# Side-chain swaps in a minibinder against a thiol-disulfide isomerase

The target is a thiol-disulfide isomerase from Bacteroidota, or possibly one domain of it. Its site spans helix, strand and loops, mixing aromatic and charged side chains.

Target sequence: MKKSLFLLLVLSHSVAFSQEWHTDFDAAKKQAAETGKKILLVFSGPEWCGNCTKLDTLVWDSPEFKAEAEKSWVLLRADFAQKKGMPEPVDVNETKMILTEKYNRDGFFPYIVLLDKTGKRLGRTGYENFATVAEYIKLFKTMPM

Starting minibinder, 77 residues: MSPAEALEKKKKEARKRLEKIRKKVSKFSDKEKRQALASFMTDVYLDYGELKENGVPLEEIREFFDKKIEEAKEALQ

This is the structural model for those sequences.
Amino acid sequence: MKKSLFLLLVLSHSVAFSQEWHTDFDAAKKQAAETGKKILLVFSGPEWCGNCTKLDTLVWDSPEFKAEAEKSWVLLRADFAQKKGMPEPVDVNETKMILTEKYNRDGFFPYIVLLDKTGKRLGRTGYENFATVAEYIKLFKTMPM
Amino acid sequence: MSPAEALEKKKKEARKRLEKIRKKVSKFSDKEKRQALASFMTDVYLDYGELKENGVPLEEIREFFDKKIEEAKEALQ
């Protein structure tokens, strides 16, 4: 009886896993179609991009953003933070090329784009200097075309 | 480094990358062509970002680098 109750409690407390950032555009679109969520695409630059680092530590890594993302978005990342001696696979580089040419032709870093499941752009924003994660979440939900 | 000096440095580097591609492209497989194009365009987009951070006007960046993207696409098609 206690073991069965413990098992039920564990099952009732099964937590939806925090999703990882996709680097594969087709996989992100497939998950968007399966879940009914929009895609939040983030272009992040290398170490010279101070605002990229700021978003990494204050927003993307925050518990508040992660909890909201589980409900609101499929996460897709075009990460240009190349490290010396760590070459990326060809398909990752091709995906970054395709995404950047389509959505970020002028090379803004950081840059955030909202897409539907087909890859149609619904909204976009550059860097904003907000004090709270909640302000960033609101921006990502309401950013203009 | 001044914005003009930063721009000239990146232009020189991009010309060298494209020259290397042109010298080797006759030996590339279709996969190697795709790989070379993806790498070249990735470097261009990073140069866009870095040059803007250094105060180079976007129009000056576009004028040179958009042309280099088209040249790379032609060389690697």

The binder's second helix lies across target Trp48, Phe80, Glu94 and Met97, while its third reaches Glu101 and Asp106. Structures and outcomes alike are computed, not measured, so every statement about binding comes from a predicted interface. Each step is made from, and compared with, the parent sequence, meaning the best design so far.

## Step 1: R34L

If R34L were made, binding would probably be severely compromised. Binder Arg34, in helix 2, rests against target Glu94 and forms a salt bridge with it. Leucine cannot pair with a carboxylate, which may explain why the variant has no reliable placement on the target.

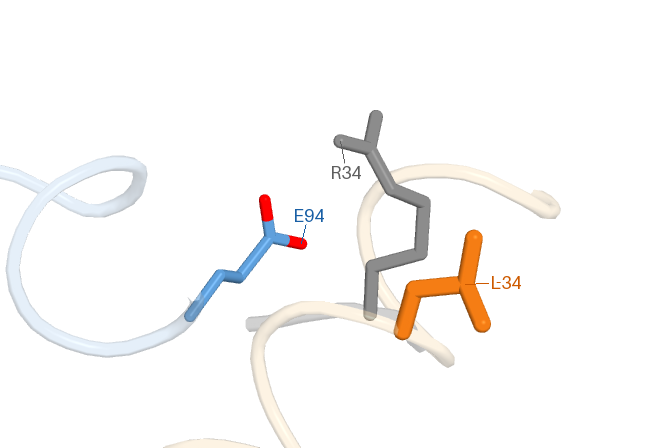
R34L laid onto the parent's pose beside target Glu94, with the old side chain gray, the new one orange and target residues blue. Dashes in these pictures mark polar contacts in a single prediction; the description keeps to bonds found in a majority of the models.

## Step 2: R34K/Y45L/K52S

With R34K/Y45L/K52S, predicted affinity worsens sharply. In the parent, Arg34 pairs with target Glu94, Tyr45 touches target Thr100, and Lys52 lies against target Phe108 while hydrogen-bonding to the backbone of Asp106 and Gly107. Every replacement is smaller, and the bound arrangement becomes uncertain. No single swap can be blamed, so whether lysine could serve at position 34 remains open.

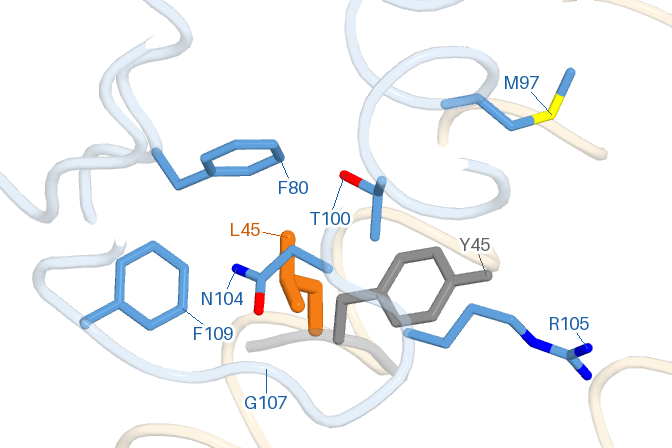
Y45L with target Phe80, Met97, Thr100, Asn104, Arg105, Gly107 and Phe109.

## Step 3: K73S

Assuming the binder acquires K73S, the complex is expected to be much less stable. Lys73, in helix 3, forms a salt bridge with target Glu101. Serine has neither the charge nor the reach for it, a plausible reason why no dependable complex emerges.

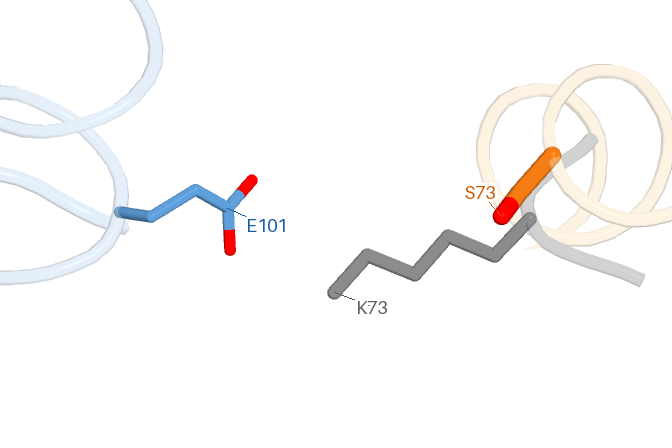
K73S beside target Glu101.

## Step 4: R34Y

Were R34Y made, predicted binding would suffer greatly. Tyrosine offers bulk but lacks the charge with which Arg34 engages target Glu94. The variant cannot be placed with confidence, suggesting that size alone is insufficient here.

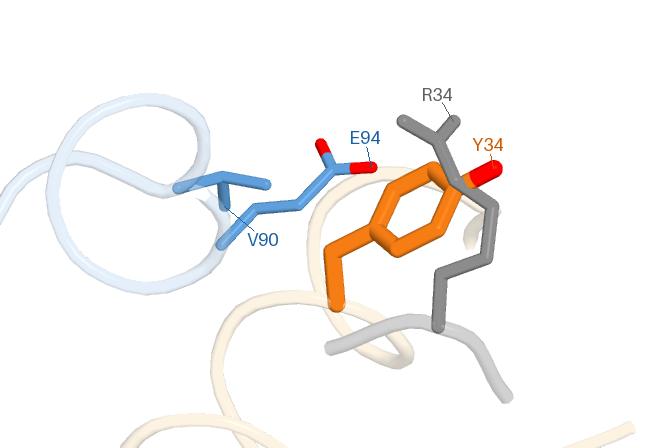
R34Y with target Val90 and Glu94.

## Step 5: R34N

The swap is R34N, and modelled affinity falls steeply. Asparagine can donate hydrogen bonds but is short and neutral, so it probably cannot replace the salt bridge to target Glu94. Its own contacts are unresolved, and the starting design remains the parent sequence.

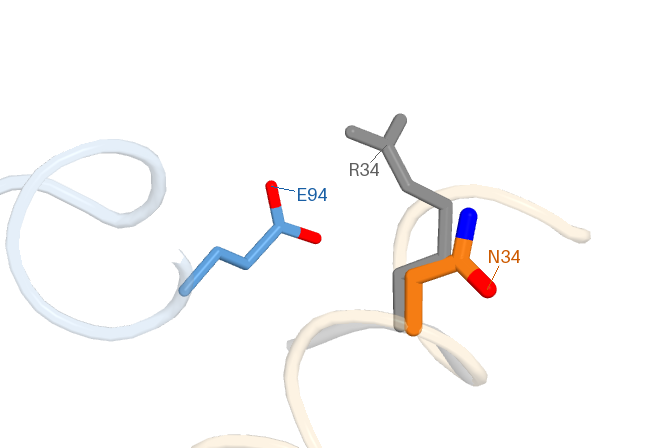
R34N laid onto the parent's pose beside target Glu94.

## Step 6: Q35K/S39E/E53Q

Given Q35K/S39E/E53Q, the complex is predicted to be more stable. Lys35 touches target Val90 as glutamine did, and Glu39 grazes target Asn93, where serine had no lasting contact. Gln53 keeps glutamate's packing against target Trp48 and adds a hydrogen bond to its backbone. An amide can donate such a bond where a carboxylate cannot, which may contribute, although the swaps are not tested separately. All three enter the parent sequence.

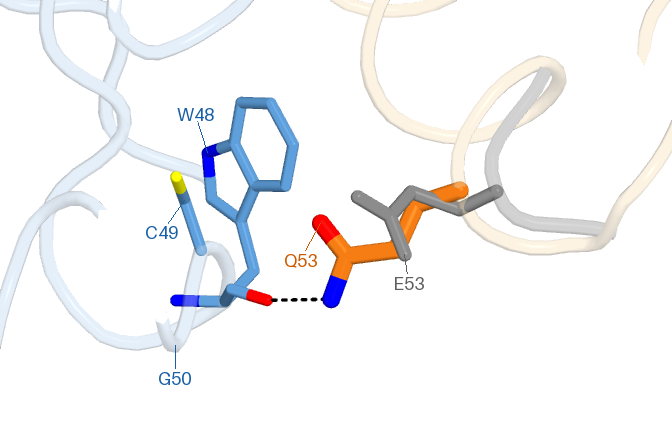
E53Q with target Trp48, Cys49 and Gly50.

## Step 7: E8R/M41R/Y48K

If E8R/M41R/Y48K were introduced, binding would probably be compromised. Position 8, in helix 1, stays clear of the target. Arg41 retains methionine's contact with target Met97 and gains a salt bridge to Glu101. Whereas Tyr48 lies against target Asp106 and Gly107, Lys48 touches Asp106 and hydrogen-bonds to the backbone of Arg105.

Binder Tyr45 and Lys52 also gain hydrogen bonds, but binder Asp66 loses its salt bridge to target Arg105 and sits near the like-charged Asp106. That poorer charge pairing may outweigh the gains, though it cannot be traced to one swap.

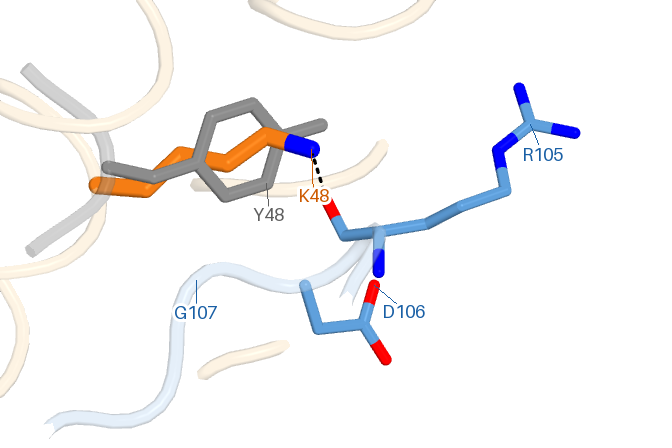
Y48K with target Arg105, Asp106 and Gly107.

## Step 8: T42N

With T42N, computed affinity improves. Thr42, midway along helix 2, leans on target Phe80. Asparagine keeps that contact, extends to Lys96 and Met97, and hydrogen-bonds to the backbone of Asn93 and Met97. Binder Ala38 also gains contact with target Met97, and binder Lys52 a hydrogen bond to the Gly107 backbone. A compact amide seems well matched to this spot, where target backbone groups are accessible. T42N joins the parent sequence.

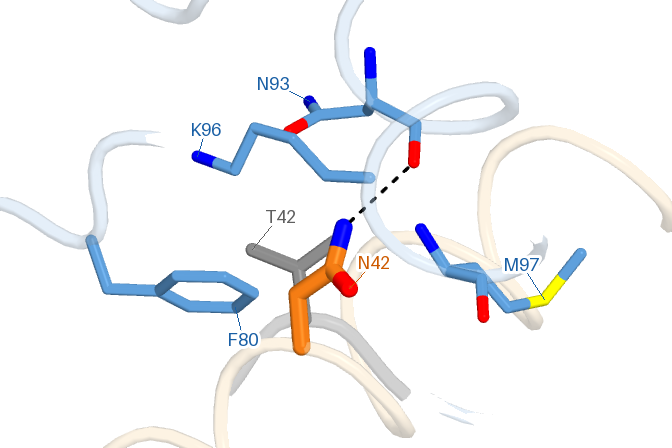
T42N with target Phe80, Asn93, Lys96 and Met97.

## Step 9: N42Y

Should the binder acquire N42Y, the complex is expected to be far less stable. Tyrosine still touches target Phe80 and Met97, reaches Lys83 and bonds to the Ala81 backbone. However, asparagine's bonds to the Asn93 and Met97 backbone disappear, as does packing of binder Ala38 against Met97 and binder Tyr45 against Glu101. The ring may be too large to let its neighbours sit closely.

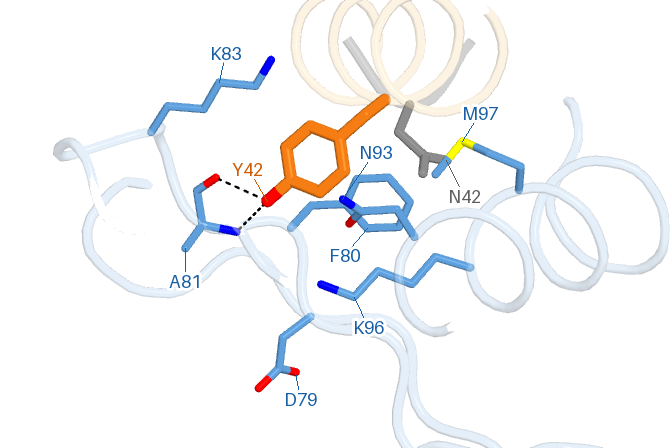
N42Y with target Asp79, Phe80, Ala81, Lys83, Asn93, Lys96 and Met97.

## Step 10: R34N

If R34N were made in the current parent, predicted binding would be badly impaired. As in step 5, removing the partner of target Glu94 leaves the binder's position in doubt. The swaps adopted since then apparently cannot compensate.

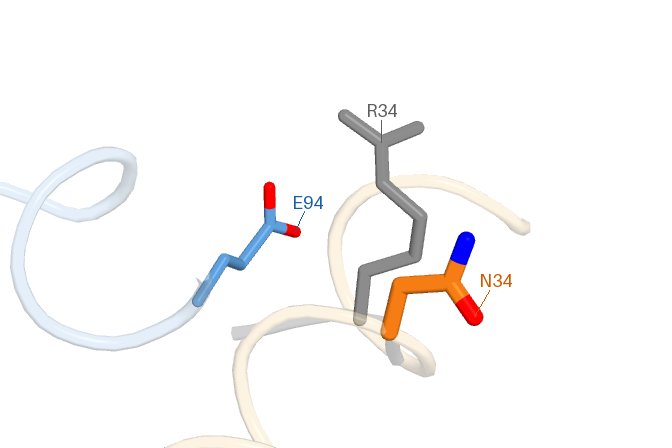
R34N superimposed on the parent's pose, with target Glu94.

## Step 11: D66L

The swap is D66L, and predicted affinity is much worse. Asp66, in helix 3, forms a salt bridge with target Arg105, whereas leucine merely rests against it. The binder shifts. Its Tyr48 gains contact with target Phe109, but its Ala38 leaves Met97, and its Asn42 loses Phe80 and the bond to the Asn93 backbone. This charge pair may therefore help hold helix 2 in register.

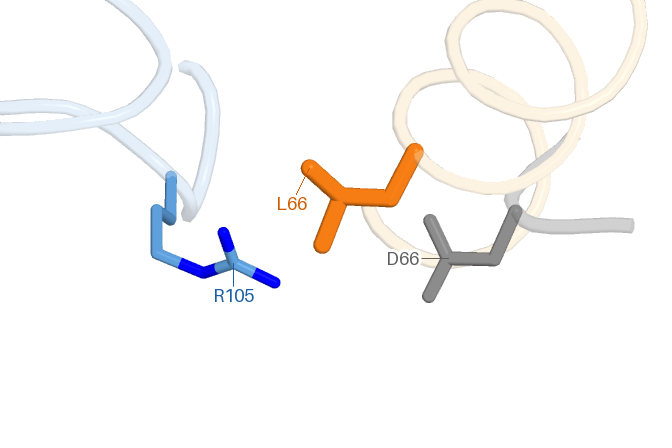
D66L beside target Arg105.

## Step 12: D47Y

Assuming the binder takes on D47Y, the modelled complex becomes more stable. Neither residue at this helix 2 position engages the target consistently. Elsewhere, binder Arg34 gains packing against target Glu94, and binder Tyr45 loses it against Phe80. These contacts do not clearly explain the gain. D47Y is carried into the parent sequence.

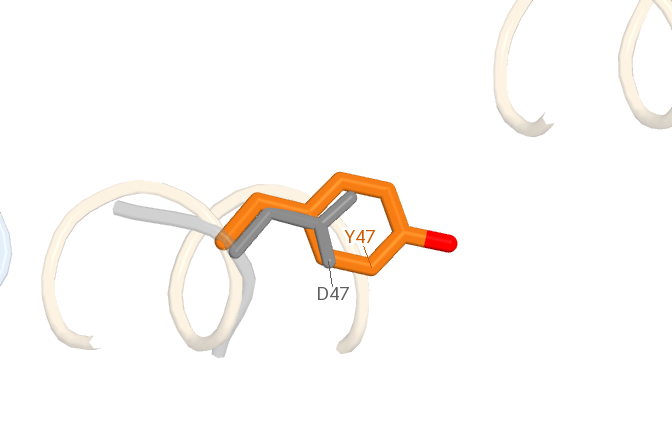
D47Y, with no target residue near enough to be drawn.

## Step 13: R34Y/L37S/A38S

Were R34Y/L37S/A38S made, binding would probably be heavily compromised. In the parent, Arg34 pairs with target Glu94, Leu37 meets target Met97, and Ala38 fits against target Asn93 and Glu94. The variant lacks a trustworthy bound structure. The serines may weaken nonpolar packing, but R34Y is very damaging alone in step 4, so their share is unknown.

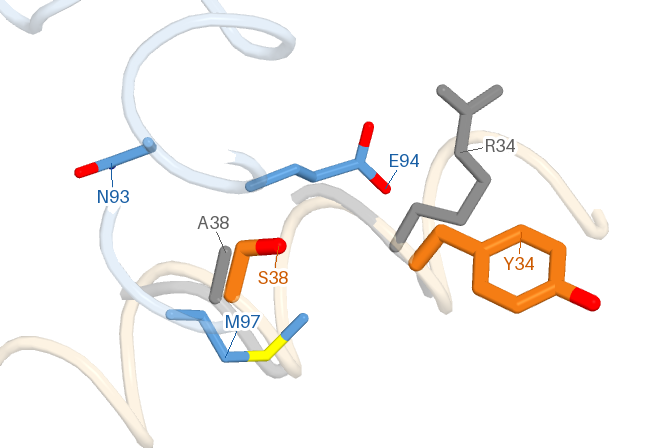
A38S and R34Y laid onto the parent's pose, with target Asn93, Glu94 and Met97.

## Step 14: S2T

With S2T, predicted affinity is essentially maintained. Position 2 lies in the binder's N-terminal loop, where neither of these similar residues makes persistent contact with the target. The parent sequence keeps serine.

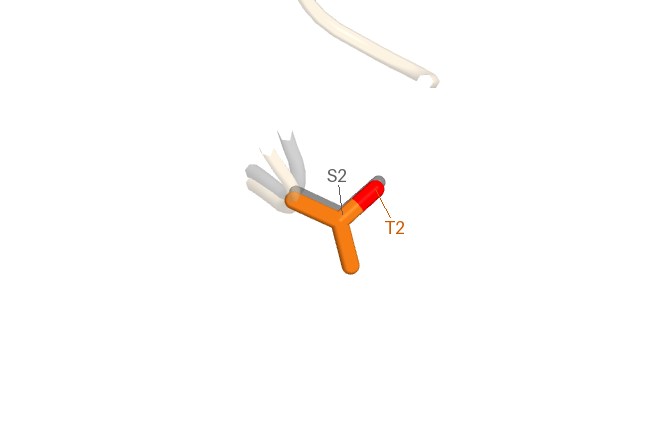
S2T, with no target residue close enough to show.

## Step 15: R34N/N42V/R62L

Given R34N/N42V/R62L, the complex is expected to be much less stable. The swaps remove the charges that pair Arg34 with target Glu94 and Arg62, in helix 3, with target Asp106. Valine also lacks the amide through which Asn42 bonds to target Asn93 and Met97. No convincing pose results, but R34N alone could account for that, leaving the other effects undetermined.

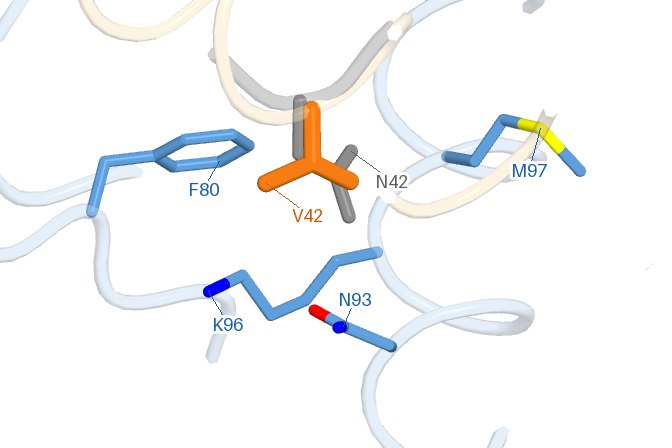
N42V laid onto the parent's pose, with target Phe80, Asn93, Lys96 and Met97.

## Step 16: N42W

If N42W were made, modelled binding would be greatly weakened. Asn42 fits among target Phe80, Asn93, Lys96 and Met97, whereas the tryptophan variant cannot be positioned reliably. As with tyrosine, a large ring probably crowds the site and cannot reproduce the amide's hydrogen bonds.

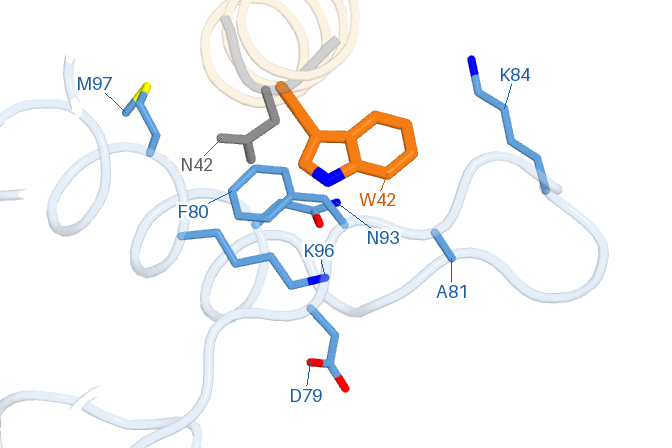
N42W with target Asp79, Phe80, Ala81, Lys84, Asn93, Lys96 and Met97.

## The resulting design: Q35K/S39E/T42N/D47Y/E53Q

The best design combines steps 6, 8 and 12. Its interface is modelled with confidence, and its predicted binding is far better than that of the starting design.

Final sequence: MSPAEALEKKKKEARKRLEKIRKKVSKFSDKEKRKALAEFMNDVYLYYGELKQNGVPLEEIREFFDKKIEEAKEALQ

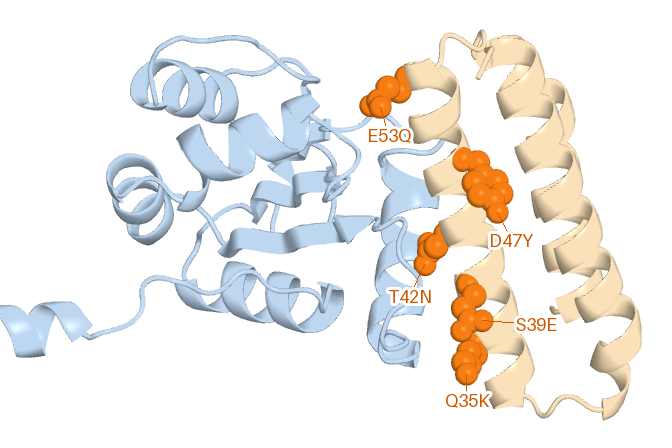
The whole final complex, with the target pale blue, the binder pale orange and side chains that differ from the start as orange spheres.

## What this target wants from a binder

The predictions favor complementary charges: binder Arg34 for target Glu94, Asp66 for target Arg105, and Lys73 for target Glu101, each supported by a single swap. Binder Arg62 and Asp43 also pair with target Asp106 and Lys84, respectively, but are not tested alone.

At the centre, they favor asparagine at binder position 42, compact and able to bond to the target backbone. Around it, binder Leu37 and Met41 cover target Met97, Tyr45 meets target Thr100, and Leu46 meets target Trp48 and Phe80, while Lys52 and Gln53 bond to the backbone of target loops. Lys35, Glu39 and Gln53 are supported only as a group, and Tyr47 is favored without a clear structural reason.

The predictions argue against neutral replacements at binder positions 34, 66 and 73, against large aromatic rings at 42, and against gaining new contacts at the expense of an existing salt bridge.